Side-chain preferences at a nanobody interface with MoaD

A phenylalanine just short of the C-terminal glycine pair offers a conspicuous aromatic surface on the molybdopterin synthase subunit MoaD from Acidiphilium, the target of the nanobody examined here. All structures and outcomes that follow are computed predictions, and none has been checked by experiment.

The target sequence is: MKILYFAWLRERIGHAEDTIDPPDSVTTIGEMTEYLAGLSPAHQRAFANRDAIKTALDQVFAPPETPLGDARELAYFPPFTGG

The starting nanobody sequence is: QVQLQESGGGLVQAGGSLTLSCAVSGLTFSTSNMGWFRQAPGKEREFVAAISGRDGSTYYTDSVKGRFTISRDNAKNTVFLQMNSLKPEDTAVYYCAAGLDLEGVEYGDAGYYNYWGQGTQVTVSS

Co-folded model of the target and the binder:
Amino acid sequence: MKILYFAWLRERIGHAEDTIDPPDSVTTIGEMTEYLAGLSPAHQRAFANRDAIKTALDQVFAPPETPLGDARELAYFPPFTGG
Amino acid sequence: QVQLQESGGGLVQAGGSLTLSCAVSGLTFSTSNMGWFRQAPGKEREFVAAISGRDGSTYYTDSVKGRFTISRDNAKNTVFLQMNSLKPEDTAVYYCAAGLDLEGVEYGDAGYYNYWGQGTQVTVSS
Repeated sequence: MKILYFAWLRERIGHAEDTIDPPDSVTTIGEMTEYLAGLSPAHQRAFANRDAIKTALDQVFAPPETPLGDARELAYFPPFTGG
Repeated sequence: QVQLQESGGGLVQAGGSLTLSCAVSGLTFSTSNMGWFRQAPGKEREFVAAISGRDGSTYYTDSVKGRFTISRDNAKNTVFLQMNSLKPEDTAVYYCAAGLDLEGVEYGDAGYYNYWGQGTQVTVSS
């Protein structure tokens, strides 16, 4: 699964994407977020405030309880605000 | 590695036309939002146009509507900006960008574009 980071998430993490083969225990977006937060100190800091982060699976908005299923991409981005 | 390379910039008289191109590699072009931004001397970077990879929808800033046309060629991984009826106010460095292609995204927000070209200069003389 490809993980995409945008805006200040990308800047704080230091790269635009990760390729993740999630463990069997990671089945939802929320569980993936917890998994990603543990990858590095930069990830932990980037994901510290979950309320500041929105997600999309395969280009469709999806809340944290959404199963990952066979999705190819998971995007993390700030809430849409005027530029 | 993702690379965006603009071309087609130059000097043109007011009322003239130019076509900018942006060759893209290292990303899934067909599912990326592609955009053009510009920056004039002493001004902030501003949105010009975007085209969705999902459905081909196009978006333009008001000052270019009816004069500029964005298009894409997925077979060549290339995005284009046709600029007609050019004005001196269009003088700027033009940047190609690739970003989040999602319904409801603010296409004019540079923060949703992760990859940027080096820029190509467009100069419109009066």

Residues are numbered sequentially along each chain, without an antibody scheme. That phenylalanine, Phe80, meets Leu100, Leu102, Val105 and Tyr112 in the binder's CDR3 loop. The same loop hydrogen-bonds to the target backbone at Tyr5 and Ala7, while Thr31 in CDR1 reaches target Gln59. Every substitution is in the binder, and each design is built from and compared with the reference, the best design so far.

With Leu102→Val in CDR3, the nanobody is expected to be a stronger binder, and this design becomes the reference. Leucine lies against target Ala56, Gln59, Val60, Phe61, Phe77 and Phe80, whereas the shorter valine keeps only Gln59 and Phe61. However, binder Thr31 now rests against Gln59, and binder Asp101 hydrogen-bonds to it through backbone and side chain. In this setting, the smaller residue may let its neighbours approach the glutamine.

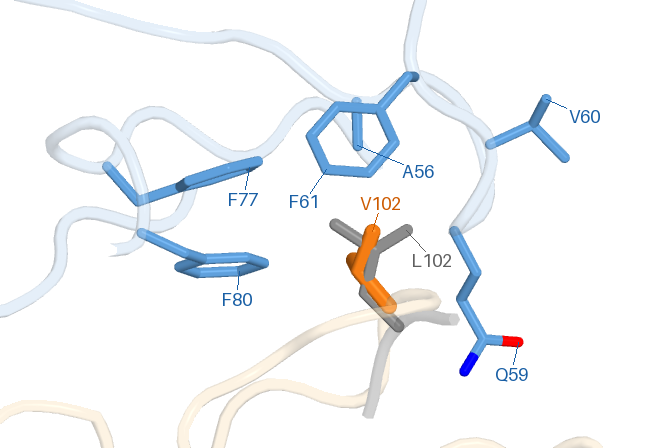
Leu102→Val is shown with the old side chain in gray, the new one in orange and target residues, including Gln59, Phe61 and Phe80, in blue. Only one of the repeated predictions is pictured each time, with dashes for its possible hydrogen bonds; a bond that most other predictions lack is treated as absent in the text.

Combining Val105→His and Tyr112→Glu in CDR3 is expected to give a much weaker binder. Both original side chains lie against target Phe80, and the variant cannot be placed reliably on the target. Polar or charged groups plausibly make poor partners for that ring, although the two effects cannot be separated.

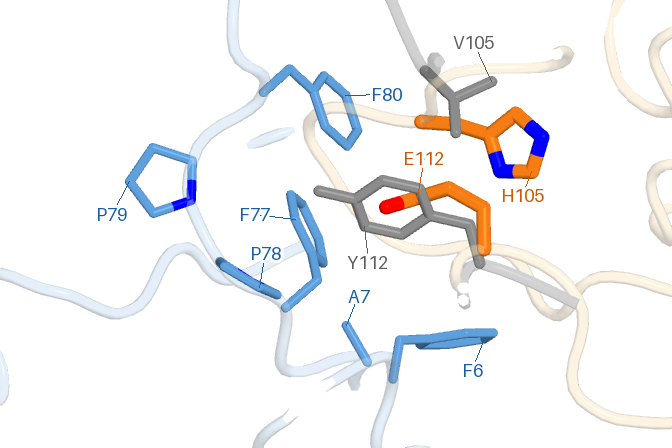
Val105→His and Tyr112→Glu are overlaid on the earlier pose, near target Phe6, Phe77 and Phe80.

The Gly111→Asp design is expected to be a stronger binder and is carried forward. This CDR3 position keeps its main-chain hydrogen bonds to the backbone of target Ala7 and to target Arg10, and now also packs against Ala7. Binder Val102 gains contact with target Phe80. The added packing may explain the gain, since no salt bridge to Arg10 is evident.

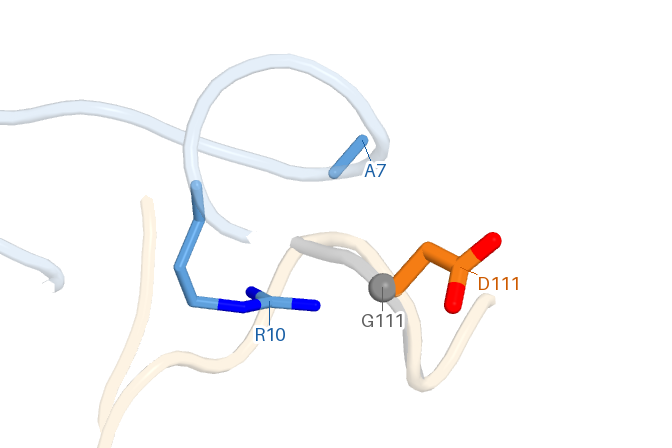
Gly111→Asp is shown beside target Ala7 and Arg10.

A weaker binder is expected from Asp101→Ser in CDR3. Aspartate hydrogen-bonds to target Gln59 through both backbone and side chain, while serine hardly reaches it. Binder Thr31 also stops packing against Gln59, and a new contact between binder Val102 and target Phe77 apparently fails to compensate.

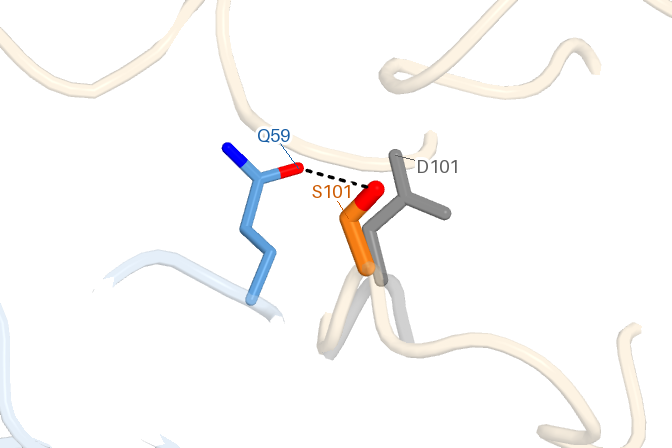
Asp101→Ser is shown with target Gln59.

Gly104→Asn, also in CDR3, is expected to make a far weaker binder. The glycine only grazes target Phe80, yet no dependable pose emerges with asparagine. Direct contacts do not explain this; the loop may need a backbone conformation that glycine adopts more easily.

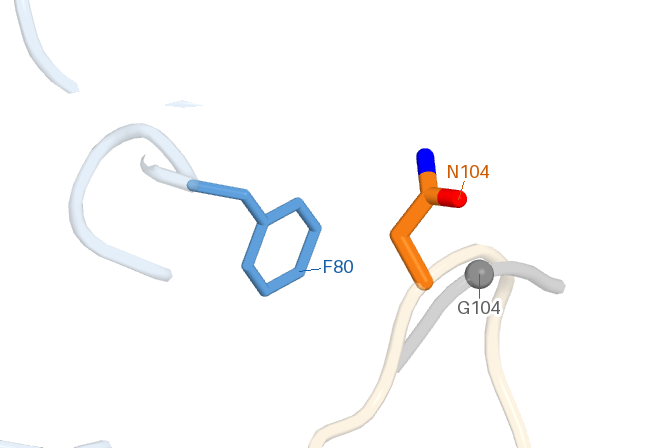
Gly104→Asn appears next to target Phe80.

The design pairing Thr31→Val in CDR1 with Tyr112→Met in CDR3 is expected to be a stronger binder, and both substitutions enter the reference. Position 31 leaves target Gln59 for target Leu4, a natural partner for the nonpolar valine, while methionine preserves the contact with target Phe80. Binder Phe29 gains packing against target Asp58 and Gln59 and a backbone hydrogen bond to the latter, although binder Asp101 loses its side-chain bond there. CDR1 appears to settle differently, but neither substitution can be credited alone.

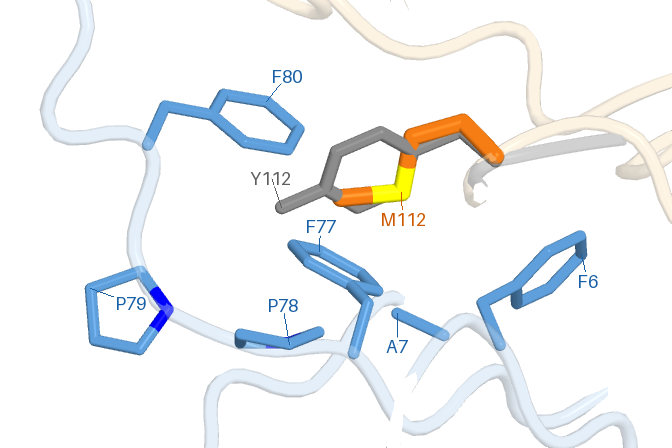
Tyr112→Met is shown among target Phe6, Ala7 and Phe77 to Phe80.

Together, Leu100→Gln and Val102→His are expected to yield a much weaker binder. In the reference, Leu100 sits against target Phe6, Phe77 and Phe80, and Val102 against Gln59, Phe61 and Phe80. The variant has no convincing bound arrangement, probably because more polar side chains cover this aromatic patch poorly, though either substitution could be responsible.

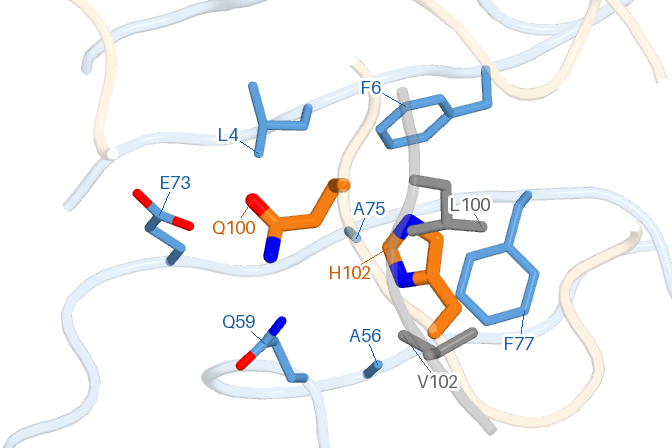
Leu100→Gln and Val102→His are superimposed on the earlier pose, with target Phe6, Gln59 and Phe77.

With Asn114→Trp in CDR3, the design is expected to be a far weaker binder. Asparagine hydrogen-bonds to the backbone of target Tyr5 and to target Arg10 while fitting against Phe6 and Ala16. With tryptophan, the complex cannot be modelled with confidence. A bulky indole is unlikely to reproduce the close fit of a small amide that both donates and accepts hydrogen bonds.

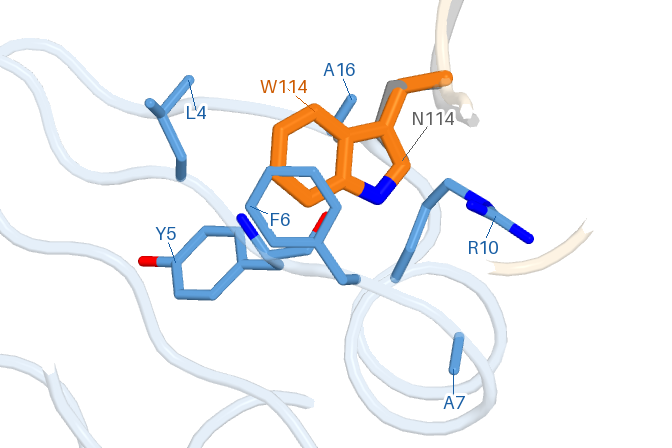
Asn114→Trp is laid onto the earlier pose beside target Tyr5, Phe6, Arg10 and Ala16.

Glu103→Ala leaves the expected binding strength about the same, so the reference stands. Either residue merely brushes target Phe61 and Phe80, which suggests that this CDR3 side chain contributes little to the interface.

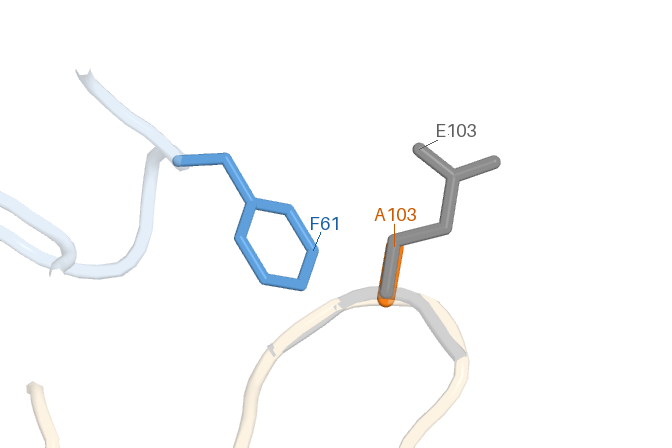
Glu103→Ala is shown with target Phe61.

A much weaker binder is expected from Tyr115→Leu, at the end of CDR3. Tyrosine hydrogen-bonds to target Glu17 in the reference, whereas leucine, shorter and without a hydroxyl, makes no lasting target contact. Binder Phe29 also loses its hold on target Asp58 and Gln59, so the disturbance seems to extend to CDR1.

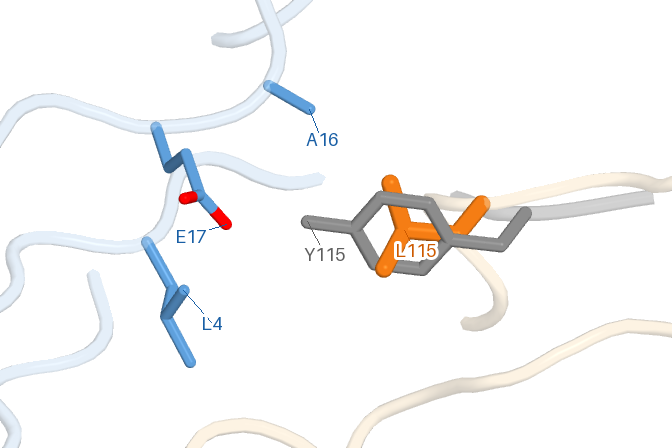
Tyr115→Leu appears with target Leu4, Ala16 and Glu17.

The CDR1 substitution Ser30→Asn is expected to produce a weaker binder. Serine hydrogen-bonds to target Glu73 through its backbone and its hydroxyl, but asparagine, though also polar, finds no stable partner. Binder Phe29 loses contact with target Arg72, and binder Asp101 loses its backbone bond to target Gln59. Serine's short reach may be what lets both of its donors engage the carboxylate.

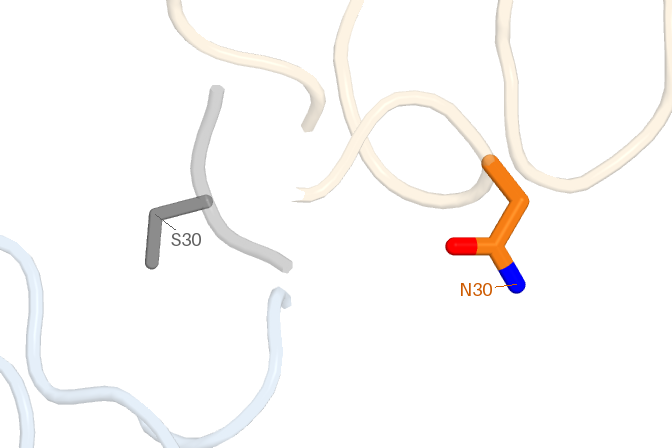
Ser30→Asn is shown with the old binder laid onto the new pose and no target residue near enough to draw.

Ser30→Tyr is likewise expected to give a weaker binder. The bonds to target Glu73 disappear without a consistent replacement, and binder Phe29 parts from target Asp58 and Gln59. Tyrosine carries its hydroxyl much farther from the backbone, so both replacements at this position point to a need for serine's compact geometry.

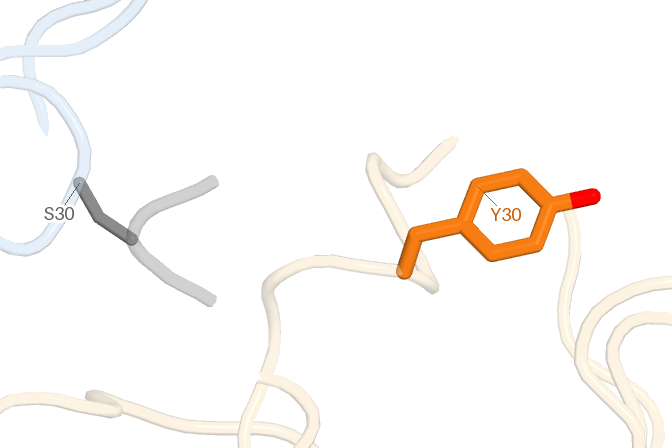
Ser30→Tyr is shown with the old binder overlaid on the new pose, the target lying too far away to be drawn.

With Arg54→Thr in CDR2, the nanobody is expected to be a comparable binder, and the reference keeps arginine. Packing against target Gln59 gives way to a hydrogen bond from threonine. Meanwhile, binder Ser32 loses its own bond to Gln59, and binder Val102 its contact with target Phe61. These changes may roughly cancel.

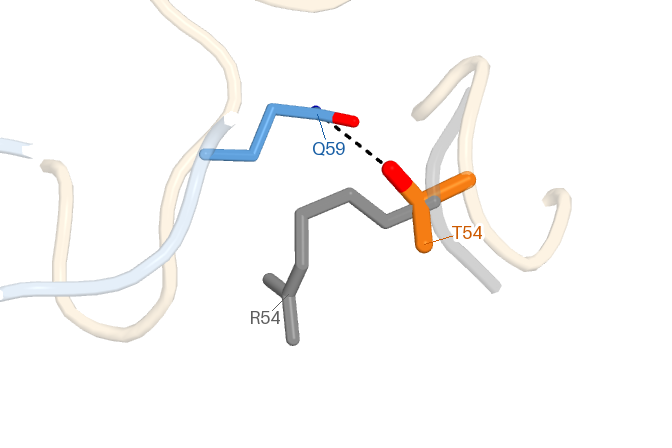
Arg54→Thr is shown beside target Gln59.

The reversal Val102→Leu is expected to make neither a stronger nor a weaker binder, and valine stays. Leucine adds target Ala56 and Phe77 to the contacts of valine, but binder Ser32 loses its bond to target Gln59, and binder Met112 shifts from target Phe80 to Phe6. The earlier advantage of valine therefore seems to depend on the surrounding sequence, which has since changed.

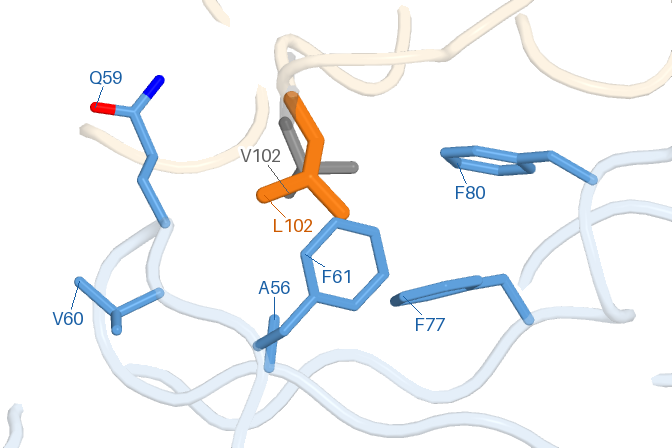
Val102→Leu is shown among target Ala56, Gln59, Phe61, Phe77 and Phe80.

A design carrying Leu100→Trp and Gly104→Asp is expected to be a far weaker binder. It cannot be positioned reliably on the target. Tryptophan may be too large for the place of leucine among target Phe6, Phe77 and Phe80. However, replacing the glycine, which scarcely meets Phe80, is already costly with asparagine, so aspartate alone might account for the result.

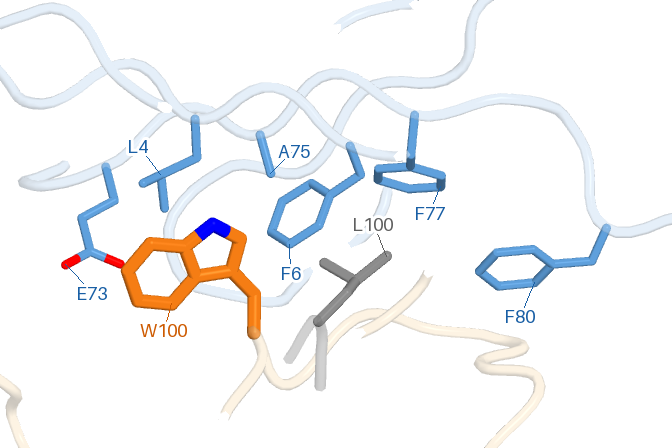
Leu100→Trp is overlaid on the earlier pose, near target Leu4, Phe6, Phe77 and Phe80.

Val31→Lys in CDR1 is expected to result in a weaker binder. Packing against target Leu4 is lost, and although lysine forms a backbone hydrogen bond to target Gln59, its positive charge lies close to target Arg72. Binder Asp101 regains its side-chain bond to Gln59, but binder Phe29 separates from target Asp58 and Gln59. Repulsion and lost packing probably outweigh the added bonds.

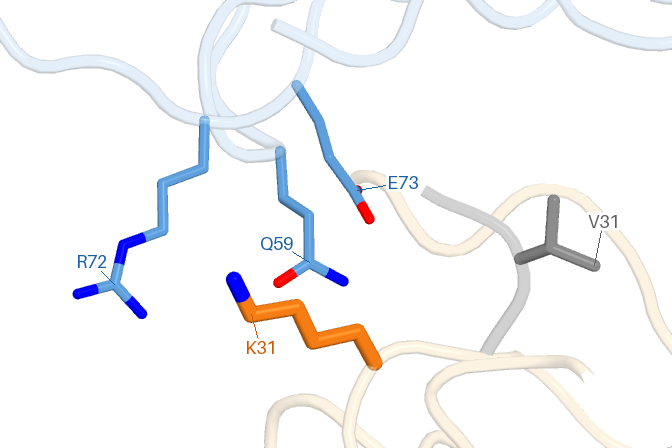
Val31→Lys is shown with the old binder laid onto the new pose, beside target Gln59, Arg72 and Glu73.

The best design overall carries Thr31→Val, Leu102→Val, Gly111→Asp and Tyr112→Met. It is expected to be a much stronger binder than the starting nanobody, although its interface is predicted with only moderate confidence.

Its sequence is: QVQLQESGGGLVQAGGSLTLSCAVSGLTFSVSNMGWFRQAPGKEREFVAAISGRDGSTYYTDSVKGRFTISRDNAKNTVFLQMNSLKPEDTAVYYCAAGLDVEGVEYGDADMYNYWGQGTQVTVSS

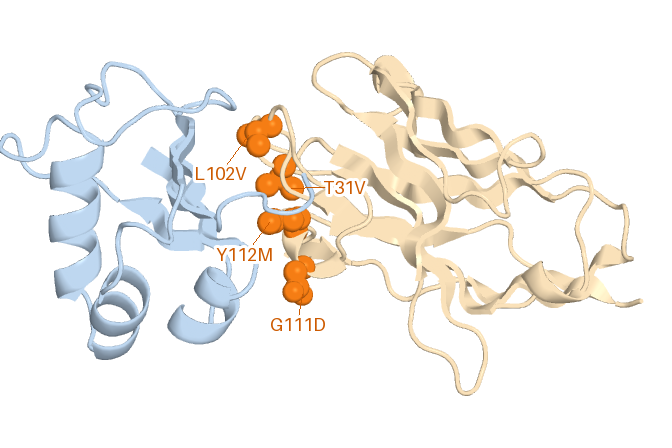
The whole final complex is shown with the target in pale blue, the binder in pale orange and side chains that differ from the start as orange spheres.

For this target, the predictions favor nonpolar cover over Phe6, Phe61, Phe77 and Phe80, supplied by binder Leu100, Val105, Met112 and either valine or leucine at position 102. Around that patch they favor closely fitted polar partners: binder Ser30 for target Glu73, Asp101 for target Gln59, Asp111 for target Ala7, Asn114 for target Tyr5 and Arg10, and Tyr115 for target Glu17. A small nonpolar residue at binder position 31 appears to suit target Leu4, while binder positions 54 and 103 tolerate the smaller residues tried.

The predictions argue against polar replacements over the aromatic patch, although these occur only in paired substitutions, and against a positive charge near target Arg72. In the binder, they also disfavor enlarging Ser30 or Asn114, shortening Asp101 or Tyr115, and replacing Gly104, which seems to matter despite making almost no contact with the target.